Designing a minibinder against a GSKIP domain protein

A phenylalanine, its aromatic ring carried on a loop, marks this site on a GSKIP domain-containing protein from Aureobasidium. Around it lie strands, helices and several charged side chains. All structures and binding effects described here are computed, and none has been measured.

Target sequence: MTYEPPEGTVLPTNTFASDLAEISGIRDQILANGFALFPDRSTIEVIVMSAEFPETGWYGARLVDISDRHLLLGRQFAQAVPEALGQLLQETCDAIRDSYLLQNYRSLYPSLT

Starting binder, 68 residues: SLDLLLDLIAEFAEEGINVMAFIPVESEEAAEEAIRKVLEKLSKYRVIVYIYNKATGQVYRYNRRKLQ

Here is the predicted structure of the unmutated complex.
């Protein structure tokens, strides 16, 4: 018999421990990329939102600056949290690649600034 | 900071957006602090929060569907 804890309480669990380690690792890499992309922002965080009630399952991962509540990256949804985070990670990797290309262009042609 | 994150989660919840949050912490003391703040700031909202102690692997789950 599975026991569901009472609502409004915080209880220890180990049911998703391996999934949470994976989620935490993906989140940590997203944050590292986010700080590289937005070095002037000190309060970047990753959040996961649900487009429907959570047990029916569309999840969207977003990179936000929590100090001004600004969405920095993240547009997609997935049916699982690790997939949603993977999509956001890919967006940050793509943005870093594009940022390095632009920065190298400006370094070669500073008069175009 | 944790306070700013929880305030943002509460703001989304007030707008009807379902939020699932993952809060990694580095120690049991930080986990206890995070638990207390979640209960203080999010108790009136429909949210799911996992607090993950990276040092021990212990997970804490807060689940709030709806209060009367």
């Amino acid at each position: 018999m599975t026991y569901e804890p009472p609502e409004g309480t915080v209880l220890p669990t180990n049911t998703f421990a391996s999934d949470l380690a994976e989620i935490s690792g993906i989140r940590d890499q997203i944050l590292a990329n986010g700080f590289a992309l937005f070095p002037d922002r000190s309060t970047i965080e990753v959040i996961v939102m649900s487009a429907e009630f959570p047990e029916t399952g569309w999840y969207g991962a977003r990179l936000v600056d929590i100090s001004d509540r600004h969405l920095l990256l993240g547009r997609q949804f997935a049916q699982a949290v690790p997939e949603a985070l993977g999509q956001l990670l890919q967006e940050t990797c793509d943005a870093i690649r594009d940022s390095y290309l632009l920065q190298n262009y400006r370094s070669l042609y500073p008069s175009l600034t | 900071s944790l306070d700013l994150l929880l305030d943002l989660i509460a703001e989304f919840a007030e707008e009807g957006i379902n939020v699932m949050a993952f809060i990694p912490v580095e120690s049991e003391e930080a986990a206890e602090e995070a638990i207390r703040k979640v209960l203080e700031k999010l108790s009136k909202y429909r949210v799911i929060v996992y607090i993950y102690n990276k040092a021990t692997g212990q997970v804490y789950r807060y689940n709030r569907r709806k209060l009367q």

Each mutant alters the binder. It is made from the best design so far, initially the starting sequence, and is compared with that design.

Mutant 1. Y62T replaces an aromatic residue in the binder's third strand with a small, branched one. The starting design has no reliable placement on the target, so Y62 has no known partners. With Y62T introduced, predicted affinity holds steady. The placement stays uncertain, and the mutation is dropped.

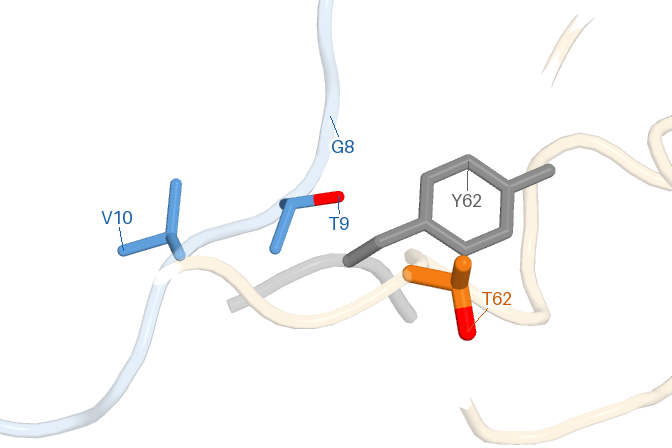
Y62T with target G8, T9 and V10, showing the old side chain in gray, the new one in orange and target residues in blue. In every panel, a dashed line is a polar contact in that particular model; the discussion ignores those that don't recur across predictions.

Mutant 2. L8M alters the first helix, while F22L and P24N alter the first strand. None of the original residues has assignable contacts. The modelled interaction keeps the strength of the starting design. No clear binding mode emerges, and all three are set aside.

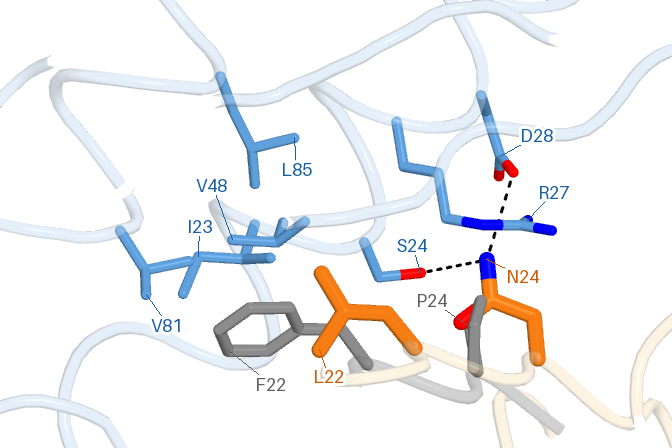
F22L and P24N with target residues including I23, R27 and V81.

Mutant 3. R61E reverses a charge in the third strand, where the arginine's partners are unknown. Predicted affinity is essentially unchanged. With the binder still unplaced, this says little about which charge suits the position, and R61 stays.

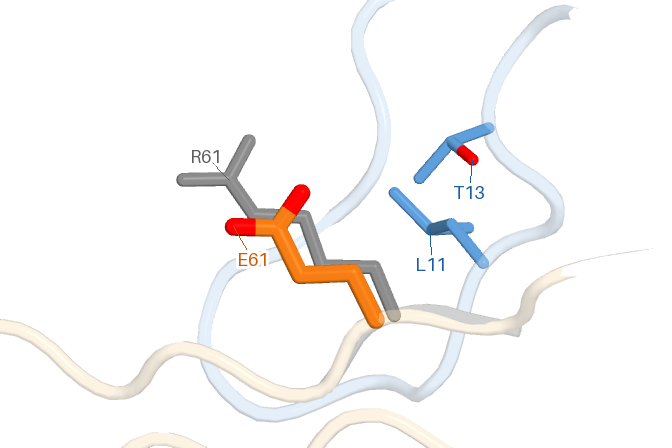
R61E with target L11 and T13.

Mutant 4. L4Y and L5W put large aromatic rings in place of two first-helix leucines, neither with established contacts. The prediction is that the pair reduces binding. The extra bulk may be hard to accommodate, but no trustworthy model shows why or which mutation matters. Both leucines stay.

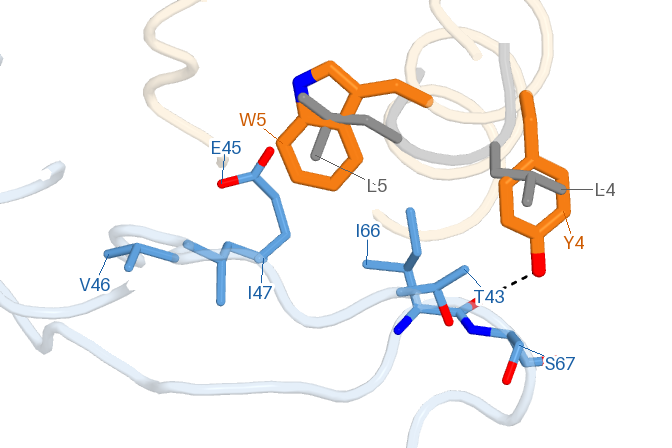
L4Y and L5W with target residues including E45, I47 and I66.

Mutant 5. L5R gives one of those leucine positions, its partners still unknown, a long, charged side chain. It yields a binder predicted to grip the target about as firmly. Its position on the target remains unresolved, and the mutation is not kept.

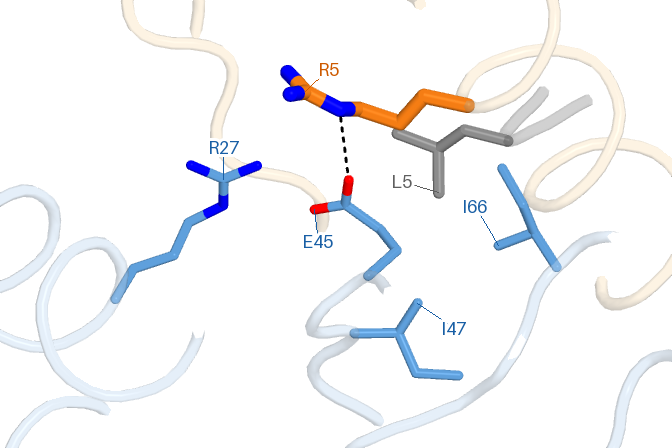
L5R with target R27, E45, I47 and I66.

Mutant 6. N18G removes a first-strand side chain and Y50N shrinks one in the second strand. Neither starts with defined contacts. For this variant, the computed strength of binding persists. There is again no dependable interface to read, and neither is retained.

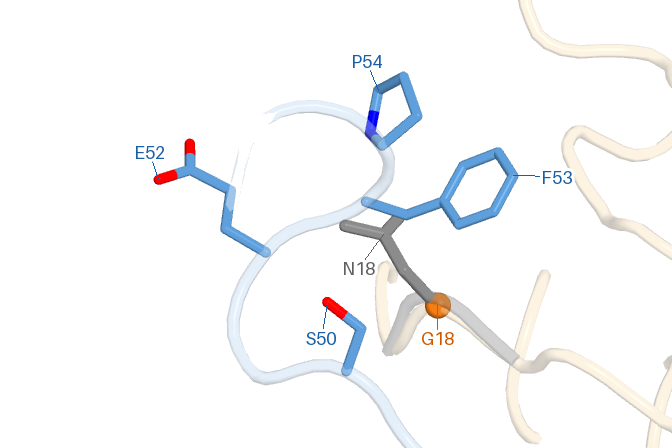
N18G with target S50, E52, F53 and P54.

Mutant 7. R65K exchanges one positive residue for another in the binder's tail, which has no assigned partners. With lysine introduced, predicted affinity stays level. This conservative change leaves the docking in doubt and is discarded.

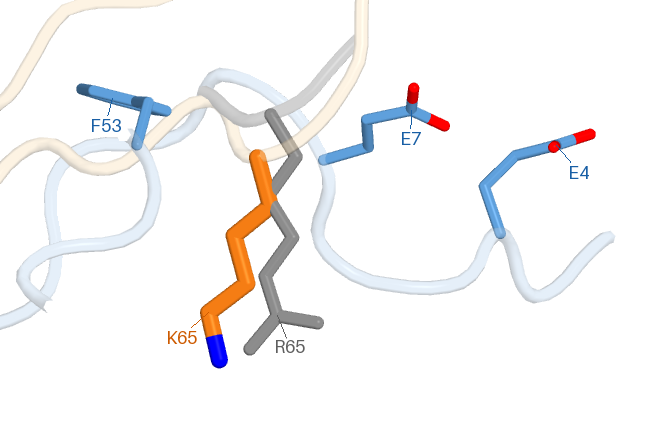
R65K with target E4, E7 and F53.

Mutant 8. M20I swaps a flexible first-strand methionine, whose contacts are unknown, for isoleucine. The predicted interaction gains strength over the starting design, and the binder now docks convincingly. I20 forms a backbone hydrogen bond with target V48 and packs against both V48 and target Y59. Isoleucine branches at its beta carbon and favors extended backbones, so it probably steadies the strand for pairing while supplying a compact hydrophobic surface. This becomes the best design so far.

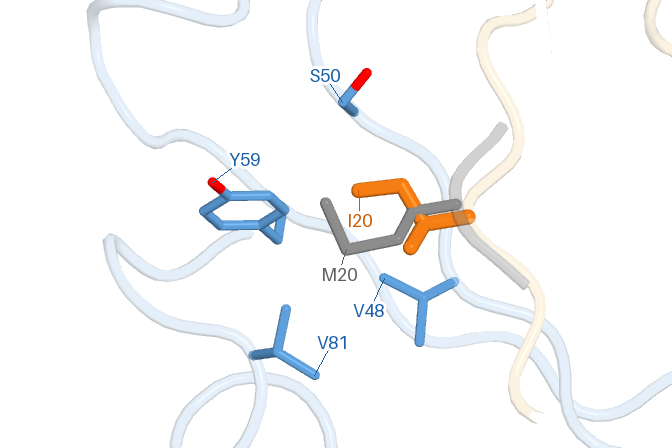
M20I with target V48, S50, Y59 and V81.

Mutant 9. N18G is now tried alone. N18 pairs backbone to backbone with target S50, rests against it, and hydrogen-bonds to the backbone of target A51. Predicted affinity after the mutation is about the same. Glycine keeps only the pairing with S50, which suggests that the main chain matters more here than the side chain. N18 is retained.

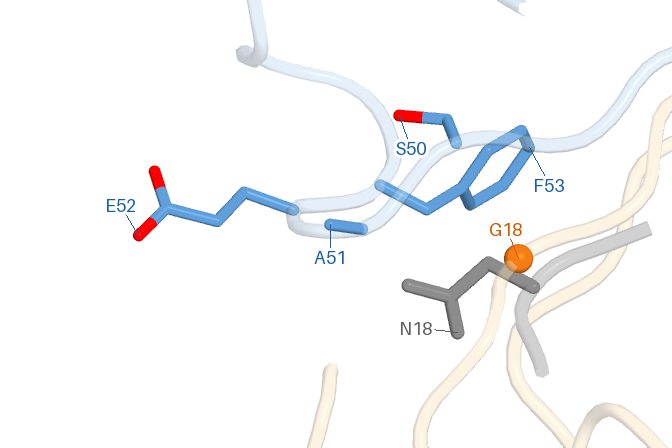
N18G with target S50, A51, E52 and F53.

Mutant 10. Q68N shortens the binder's last residue, which makes no lasting contact with the target. The mutation is predicted to do little to binding. Asparagine finds no steady partner either, a likely explanation, and Q68 stays.

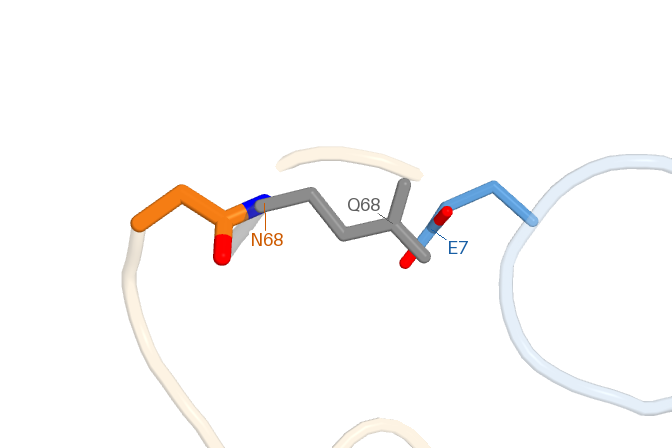
Q68N with target E7.

Mutant 11. E11D shortens a first-helix glutamate that lies against target R69 and forms a salt bridge with it. The resulting binder is expected to hold on just as firmly. Aspartate still touches R69 but loses the bridge, and binder L5 loses contact with target I66. The bridge thus seems dispensable, though the mutation is not adopted.

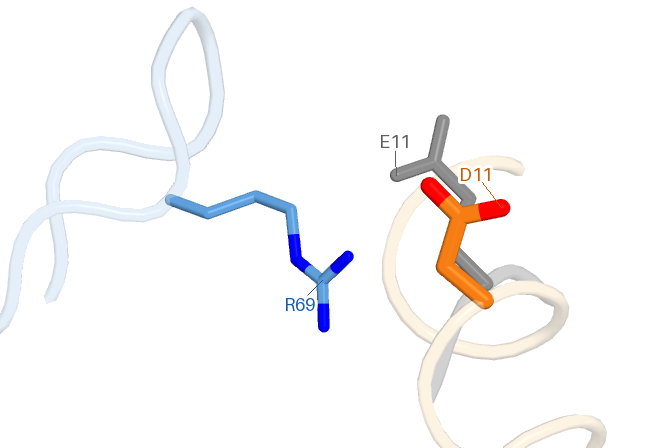
E11D with target R69.

Mutant 12. R65E reverses the charge of an arginine that meets target E7 through packing, a salt bridge and a backbone hydrogen bond. The modelled strength of binding persists. E65 has no stable target contact, as might be expected of one acid near another. The tail may be too mobile for those lost contacts to count for much. R65 remains.

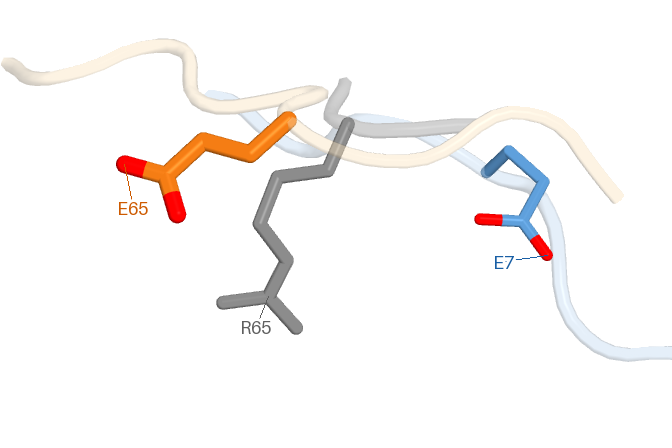
R65E with target E7.

Mutant 13. V59A and N63I both alter the third strand. V59 pairs through its backbone with target T13 and packs against target T13 and L20, while N63 pairs with target G8. With both introduced, predicted affinity rises. The backbone bonds survive, although A59 gives up the valine's packing. Elsewhere, binder V19 gains contact with target I47, and binder R61 with target T13. The binder may be seating itself better, but neither mutation can be credited alone. Both are carried forward.

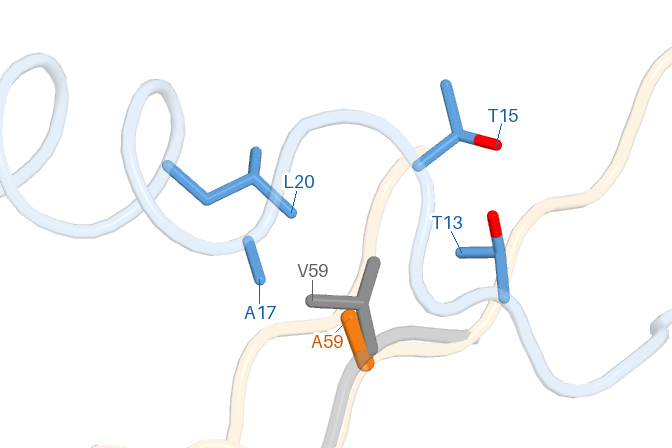
V59A with target T13, T15, A17 and L20.

Mutant 14. V47A trims a second-strand valine that only grazes target F53. The computed interaction gains strength over the best design so far. Alanine is just as marginal a partner for F53, so local contacts do not explain the gain. Binder L39 now meets target T9, and binder R64 meets target E7, while packing is lost between binder L5, N18 and F22 and target E45, S50 and V48, respectively. A small shift in the overall fit is plausible. V47A is kept.

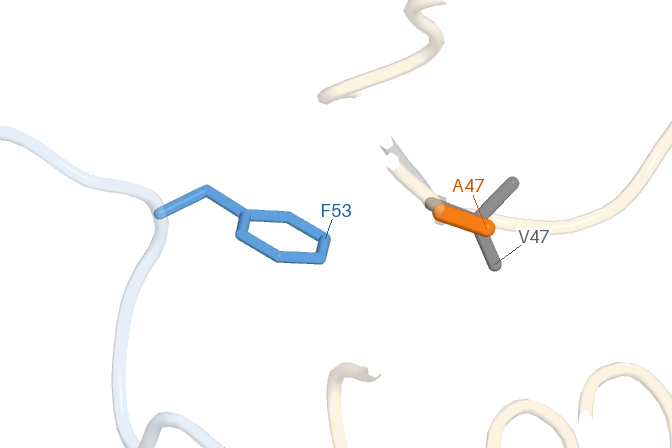
V47A with target F53.

Mutant 15. F12Y, K54R and I63M arrive together. F12, in the first helix, lies against target I47 and M49. K54, in a loop, forms a salt bridge with target D28, and I63 pairs through its backbone with target G8. Predicted affinity improves. Y12 preserves the ring's contacts, and M63 extends the backbone pairing to target T9. R54 keeps the bridge and adds a hydrogen bond to target S24, though it sits near the like charge of target R27. Binder R65 loses a salt bridge with target E55. The added hydrogen bonds may outweigh these costs, but the mutations cannot be judged separately. All three are kept.

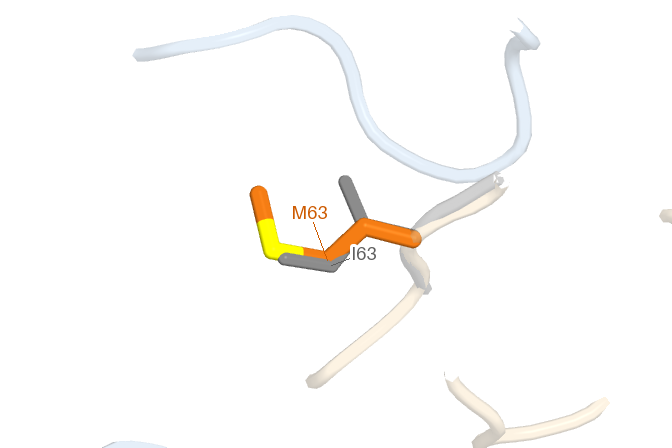
I63M, with no target residue close enough to be drawn.

Mutant 16. R65M removes the charge from the tail arginine, which now has a salt bridge and a backbone hydrogen bond to target E7 and rests on target F53 and P54. The prediction is essentially no effect on binding. Methionine keeps all but the bridge. Together with R65E, this suggests that a positive charge is optional here. The mutation is not kept.

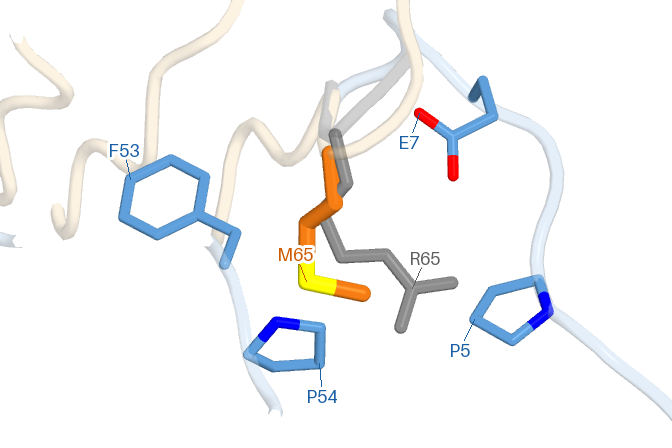
R65M with target P5, E7, F53 and P54.

The best design overall is mutant 15, carrying F12Y, M20I, V47A, K54R, V59A and N63M. It has a well-defined modelled interface and is predicted to bind far better than the start.

Final binder: SLDLLLDLIAEYAEEGINVIAFIPVESEEAAEEAIRKVLEKLSKYRAIVYIYNRATGQAYRYMRRKLQ

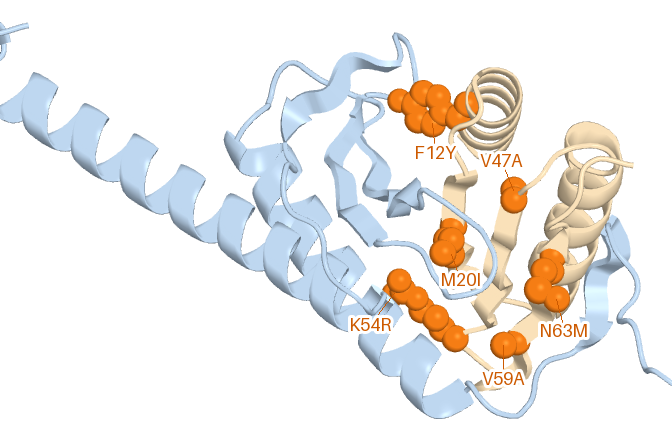
The final complex, with the target in pale blue, the binder in pale orange and side chains that differ from the start as orange spheres.

The predictions favor a binder that pairs with two stretches of target backbone. Binder positions 18 and 20 bond to target S50 and V48, while positions 59, 61 and 63 run along the target from T13 to G8. The clearest side-chain preference is for a branched hydrophobic residue at 20, against target V48, F53 and Y59. Alanine is favored over valine at 47, while alanine at 59 and methionine at 63 are supported only in combination with other mutations.

Hydrophobic side chains fill out the modelled interface, though their individual worth is untested. Binder leucines 4, 5 and 8 cover target I66, an aromatic ring at 12 meets target I47 and M49, F22 meets target L20, I23 and V81, and Y50 and Y52 lie on target L20. A positive residue at 54 complements target D28, whereas the salt bridges from binder 11 and 65 appear optional. The predictions argue against returning to methionine at 20 and, more tentatively because that mutant never docked clearly, against placing bulky aromatics at both 4 and 5.